The target was a putative XRE family transcriptional regulator, or possibly one domain of it. The site lay along its N-terminal helices and a loop further down the chain, and it mixed exposed hydrophobic side chains with charged ones. The binder was a nanobody, numbered here sequentially along its chain. All structures and binding effects described were computed, and none was measured.

Target sequence: MKSFQDFRSDLAKEDPELFISLEIVGKLIAARDRHKISQRKLSELSGVPQKTISRIENGLDVPKMQTLIKLTDALDL

Starting nanobody: QVQLVESGGGLVQAGASLRLSCAASGSLFRFPIFFMGWYRQAPGKQRELVAAILWATPYTNYADSVKGRFTISRDRAKNMVYLQMNSLKPEDTAVYYCNFGGERGDKDKESWGQGTQVTVSS

Co-folded model of the target and the binder:
Amino acid sequence: MKSFQDFRSDLAKEDPELFISLEIVGKLIAARDRHKISQRKLSELSGVPQKTISRIENGLDVPKMQTLIKLTDALDL
Amino acid sequence: QVQLVESGGGLVQAGASLRLSCAASGSLFRFPIFFMGWYRQAPGKQRELVAAILWATPYTNYADSVKGRFTISRDRAKNMVYLQMNSLKPEDTAVYYCNFGGERGDKDKESWGQGTQVTVSS
């Protein structure tokens, strides 16, 4: 490993489920920013508790698949 | 705008240990994968990543040159990242920097601190 790109590539090989989950979180953050909606509004649209959204977006938790489905559906991803 | 402050460097003898600290402040939420890492740059050489850690889980990775001697850790409550450096060698002499997010932002402005000098004498 010599760069963050190598780190990302190694993670993708060693734990592809974790890598994909974190990539989806990045897309969720970008989509919420583009739509100009708050975490509270996303909570209302998705049914995911706002605290859970906050922890996921702050990198504190890795989201479960069901949580990712609800958030992506609410943001039309 | 993220600000990074590195500390803990010094002049030590070969075989010694040092513990580096990195205080991060500002917004870290602009990156799709939330990493922190330690880099080093020796005079006349390119800056190289030596250790990295995910914020959400304790997934770590190291450059081959430091595996088994260096340990990266973080304290999420304090927004701190650490590098425990054991069995130091003269080849470890460099300025050490912490940073986050790296490769996706190759067109974004990089936010590097001043770094902390580590000098290992034989």

At the start, the nanobody's CDR1 and CDR2 covered a hydrophobic patch formed by target F4, F7, L11, L18 and L22, and also reached the target loop around G59. Each step altered the working design, the best so far, and its changes were kept only if the result scored higher.

The first step combined I33Y, W55L and E103Y, and computed binding went down. In CDR1, Y33 kept target L22 but traded E23 for G59 and V62, while L55 lost the tryptophan's faint contacts. Y103 in CDR3 spread over the hydrophobic patch and hydrogen-bonded to target E23. However, the pose shifted and binder L54 lost target F7, L11 and L22, so the new packing may only have displaced the old.

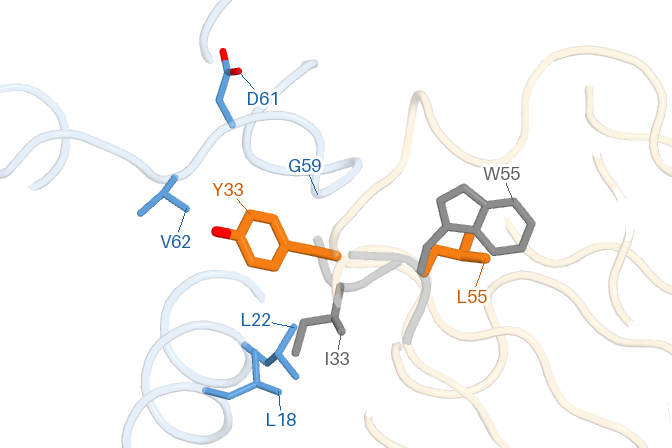
I33Y and W55L near target L22, G59 and V62, with the old binder laid onto the new pose, old side chains gray, new ones orange and target residues blue. The close-ups each come from a single predicted structure, whose polar contacts are dashed; the description keeps to bonds found in a majority of the models.

L54G with G102F was predicted to weaken binding greatly. No reliable pose emerged. L54 in CDR2 had packed against target F7, L11, L18 and L22, which glycine has no side chain to reach, though the bulky F102 in CDR3 could also have been responsible.

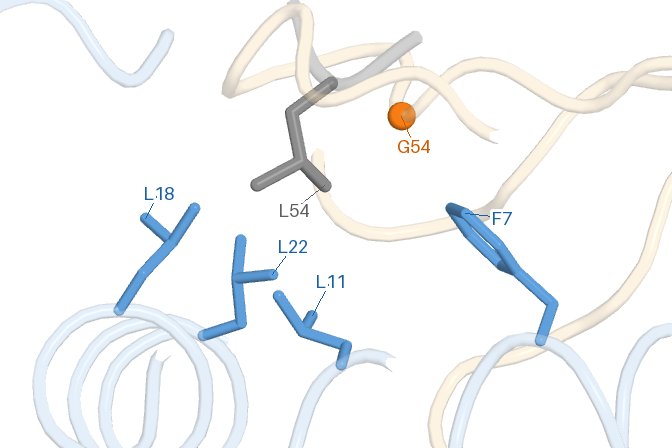
L54G with target F7, L11, L18 and L22.

The next step, F34Y, L54H and T57I, scored below the working design. The more polar H54 retained only target L22, Y34 lost the packing on target G59, and I57 just grazed L18. As the pose shifted, hydrogen bonds from binder N61 to target D10 and from binder R76 to the target L60 backbone also disappeared.

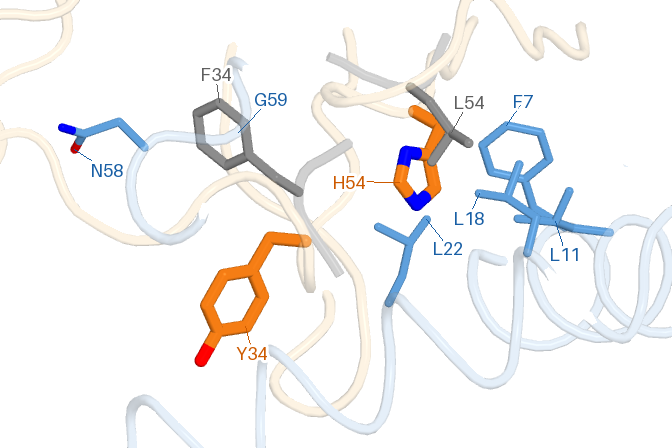
L54H and F34Y with target F7, L11, L22 and G59.

With P32D and G37N, computed binding fell sharply. Binder P32 had rested on target G26, whereas G37 made no lasting contact. The variant could not be placed with confidence; a charge against that helix face, or a side chain where the nanobody had none, might each have been costly.

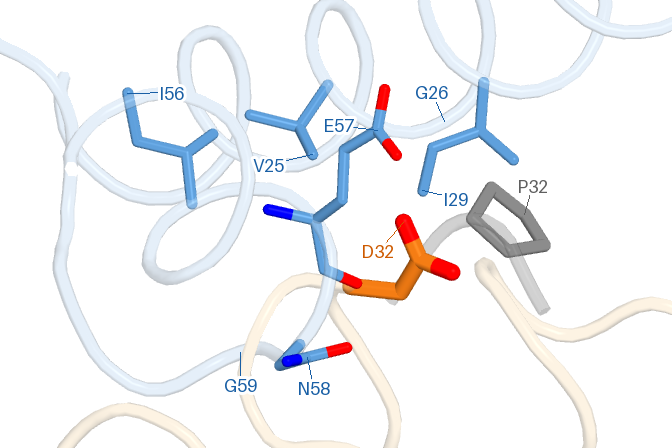
P32D laid onto the earlier pose, near target V25, G26 and I29.

N61W, N99W and R104Q together were inferior by the score. Again the pose was uncertain. Only N61, in CDR2, had held steady contacts, packing on target M1 and F7 and hydrogen-bonding to D10, an arrangement that tryptophan would be unlikely to reproduce.

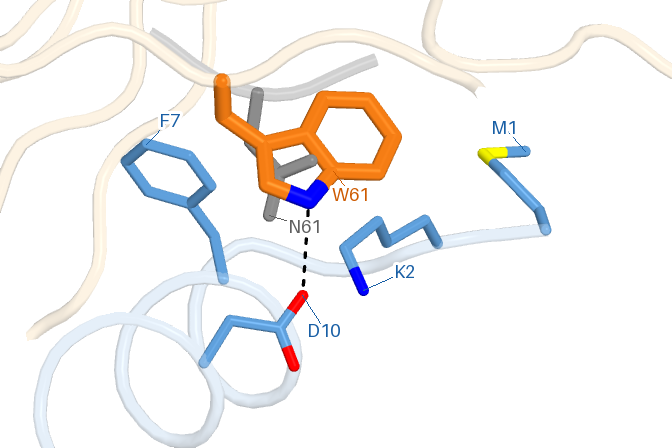
N61W with target M1, F7 and D10.

P32Y with A52I scored far below the working design. Both enlarged small residues lying against the target, P32 at G26 and A52 at M1 and F7. Crowding was plausible, but without a dependable pose it remained a guess.

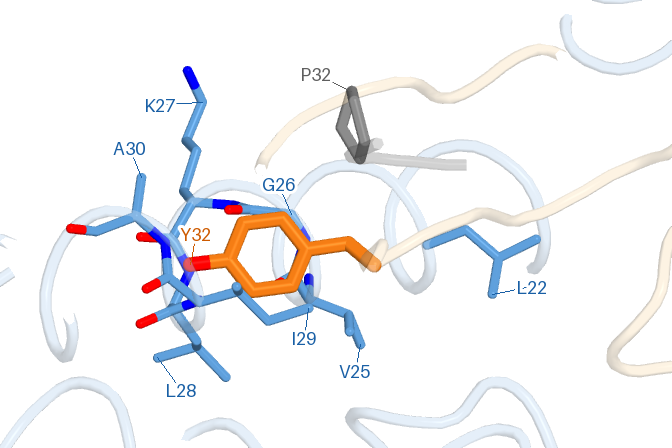
P32Y laid onto the earlier pose, near target V25, G26 and I29.

L54I, Y59L and G102L were predicted to weaken binding. I54 kept only target F7 and L22, and L59 in CDR2 gave up the tyrosine's firm packing and its hydrogen bond to target E14. In the shifted pose, the L102 backbone bonded to target R8 and binder F34 found new packing, but the hydrogen bonds of binder N61 and R76 were lost.

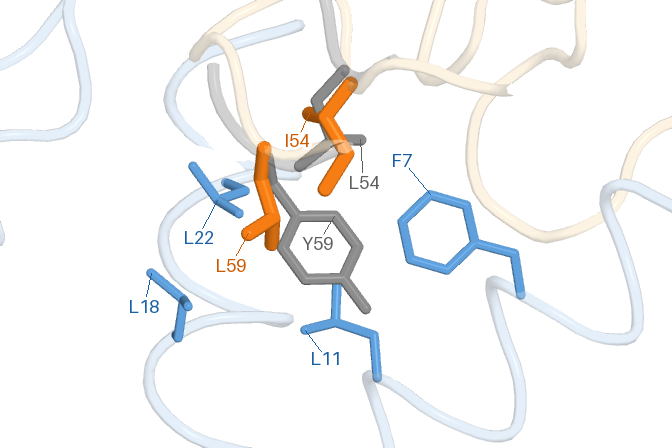
L54I and Y59L with target F7, L11, L18 and L22, the old binder laid onto the new pose.

Three CDR1 changes came next, R30G, I33M and F35Y, and computed binding went up. R30 had made no steady contact, whereas the G30 backbone hydrogen-bonded to target N58. M33 added target F4 and F19 to L22 and E23, perhaps because a longer, flexible side chain could follow the patch, and Y35 stayed on F4 and F7. The pose shifted, bringing binder P32 onto target V25 and I29 at the expense of some packing at the target's N-terminus. No change could be credited alone, and all three entered the working design.

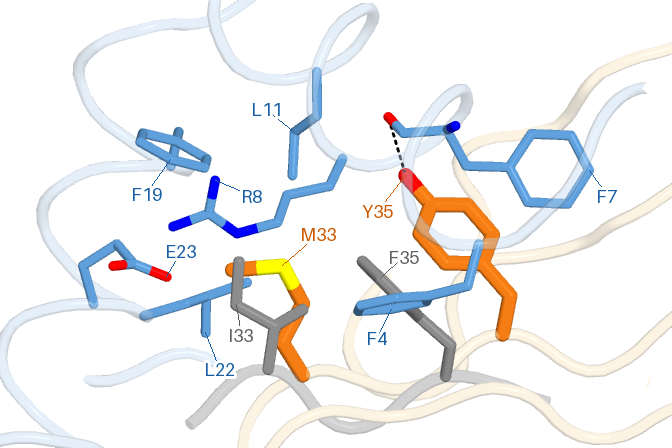
I33M and F35Y with target F4, F7, F19, L22 and E23.

G30N, made alone, was far inferior by the score. The backbone hydrogen bond to target N58 vanished, leaving N30 only brushing E57 and N58. Binder M33 also lost target E23, and binder R104 came near the like-charged target R32. Glycine probably allowed a close approach or backbone shape that asparagine did not.

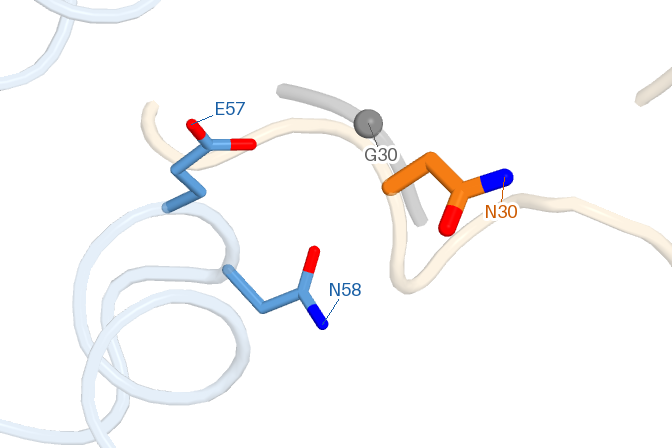
G30N with target E57 and N58.

Computed binding dropped with A56F and E103K. F56 in CDR2 packed along target G59 to V62 but lost the alanine's backbone hydrogen bond with G59. E103 had formed a salt bridge with target R8 in the working design, and lysine put a like charge there instead. Either loss could have outweighed the added packing.

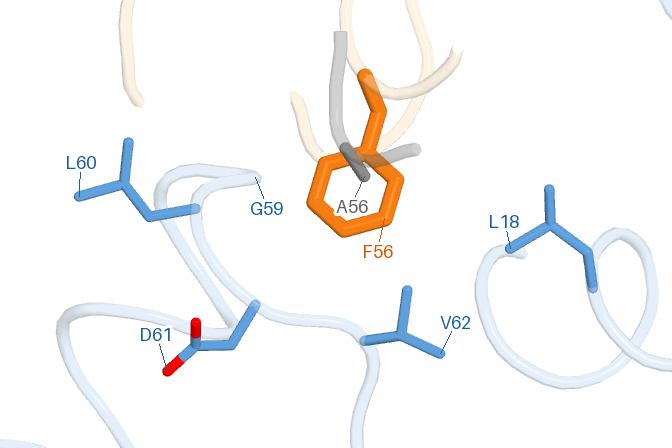
A56F with target G59, L60, D61 and V62.

G30Y with Y59R was predicted to weaken binding substantially. Y59 had been packing on target L11 and E14, and G30 bonding to N58. No trustworthy pose showed what replaced these contacts, although the asparagine result made the loss of glycine a suspect.

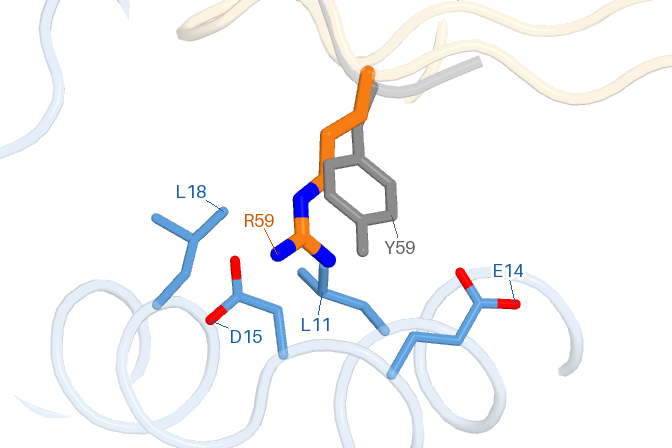
Y59R laid onto the earlier pose, near target L11, E14, D15 and L18.

A56V on its own scored above the working design. Valine gave up the backbone bond with target G59 but packed on L22, G59, D61 and V62, apparently a good size to bridge helix and loop. Binder F31 gained a backbone hydrogen bond with target E57, binder L54 regained L11, and binder Y59 moved from E14 to bond with D15. V56 was carried forward.

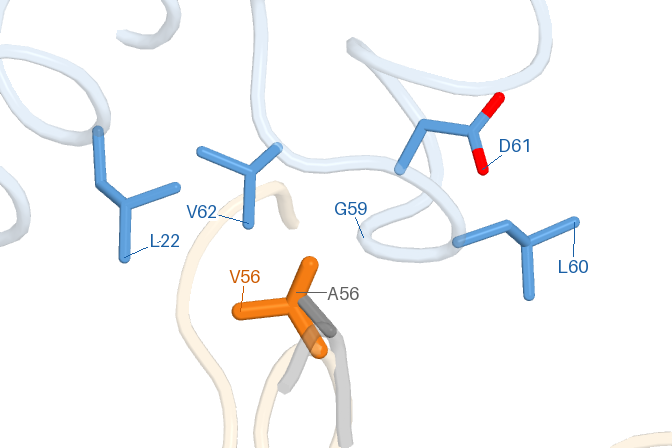
A56V with target L22, G59, D61 and V62.

The single change A52K sent computed binding steeply down. The alanine in CDR2 had sat against target F7, and the lysine variant had no convincing pose. Together with the earlier variant containing isoleucine, this suggested little room at that position.

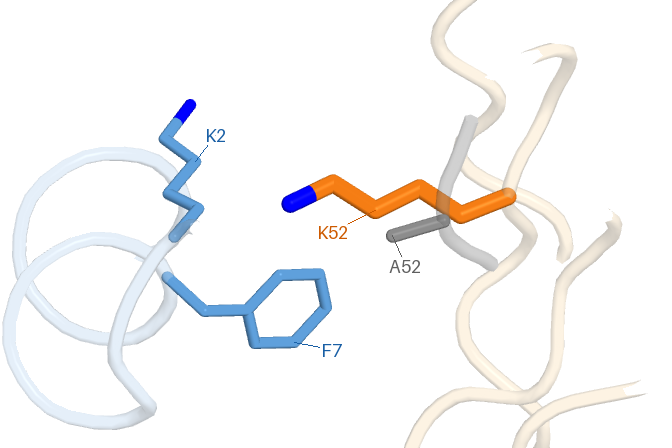
A52K with target K2 and F7.

V56N with G101V was much inferior by the score. Asparagine put a polar group where valine had packed against target L22 and V62, and V101 added bulk where glycine had skimmed target F4. The pose was unresolved, and the two effects could not be separated.

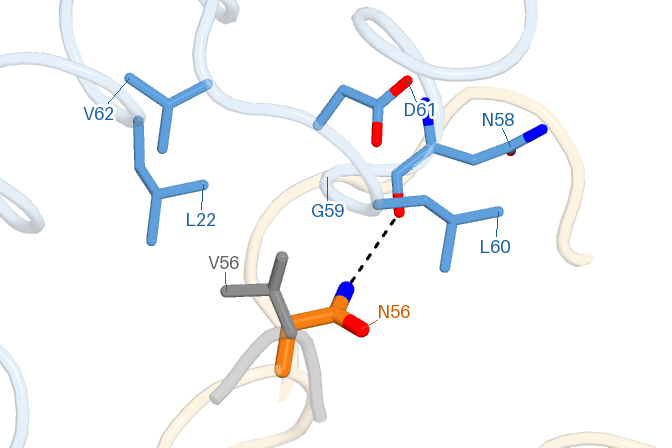
V56N with target L22, G59, D61 and V62.

L54Y and the reversion V56A scored well below the working design. Y54 reached target F7 and L22 as well as L11, but A56 made only glancing contacts. The pose shifted, breaking the hydrogen bonds from binder F31 and Y35 to the backbone of target E57 and F7. Wider contact at position 54 evidently did not compensate.

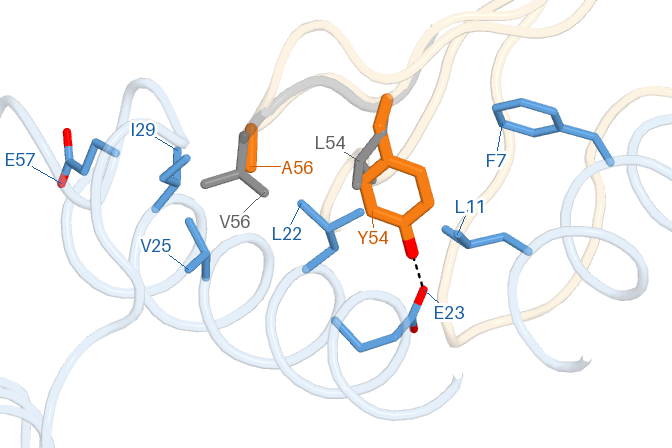
V56A and L54Y with target F7, L11, L22 and E57, the old binder laid onto the new pose.

V56P alone was predicted to weaken binding severely. The nanobody adopted a different pose, with P56 on target G26, I29 and A30, away from the loop. Proline's restricted backbone may have been incompatible with the earlier fit.

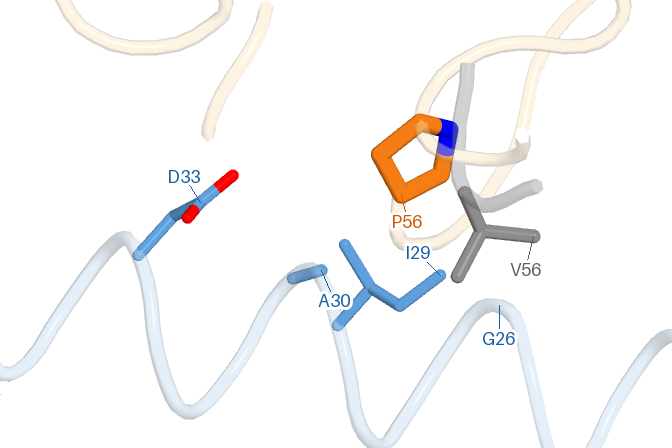
V56P with target G26, I29 and A30, the old binder laid onto the new pose.

Y59R, now paired with G105L, was predicted to strengthen binding. Y59 had packed on target L11, D15 and L18 and hydrogen-bonded to D15; arginine kept L11 and formed salt bridges with both E14 and D15. In CDR3, G105 had hardly touched target G26, whereas leucine packed on I29, A30 and D33. Binder F31 added a backbone bond with target G59, and binder D108 and W112 reached target Q5 and M1. Both changes were kept, their shares unknown. The earlier loss with Y59R may therefore have come from G30Y, though the background also differed.

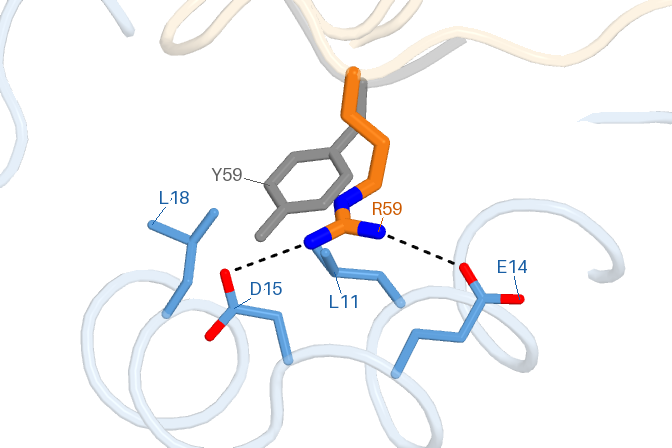
Y59R with target L11, E14, D15 and L18.

That design was the best overall, carrying R30G, I33M, F35Y, A56V, Y59R and G105L. It scored far above the start, and its interface was modelled with confidence.

Final nanobody: QVQLVESGGGLVQAGASLRLSCAASGSLFGFPMFYMGWYRQAPGKQRELVAAILWVTPRTNYADSVKGRFTISRDRAKNMVYLQMNSLKPEDTAVYYCNFGGERLDKDKESWGQGTQVTVSS

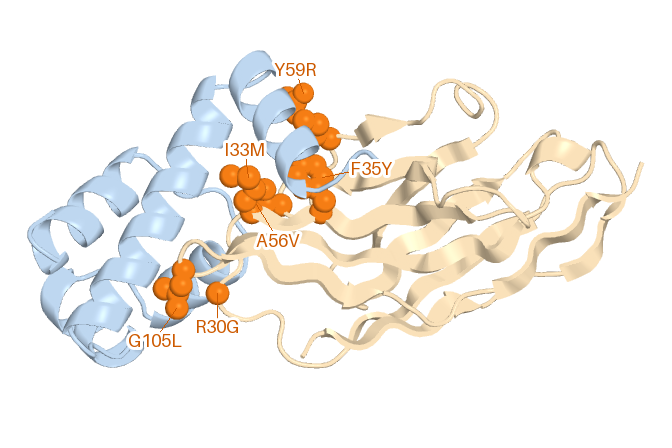
The final complex, with the target pale blue, the binder pale orange and side chains that differ from the start as orange spheres.

For this target, the predictions favored hydrophobic packing of carefully matched size, edged with polar contacts. Binder M33, Y35, A52 and L54 covered target F4, F7, L11, F19 and L22, while the small, branched V56 linked L22 to the G59–V62 loop. Binder P32 and L105 supplied nonpolar contact around target I29. Glycine at binder position 30 and the F31 backbone hydrogen-bonded to target E57 to G59. At the edges, the favored design set a positive R59 against target E14 and D15, and a negative E103 against target R8.

The clearest things to avoid, each predicted from a single change, were asparagine at binder position 30, lysine at 52 and proline at 56. Replacing P32 or L54, enlarging G101 or G102, and reversing the charge at 103 also accompanied lower computed binding, but only in combinations, so those warnings were less certain.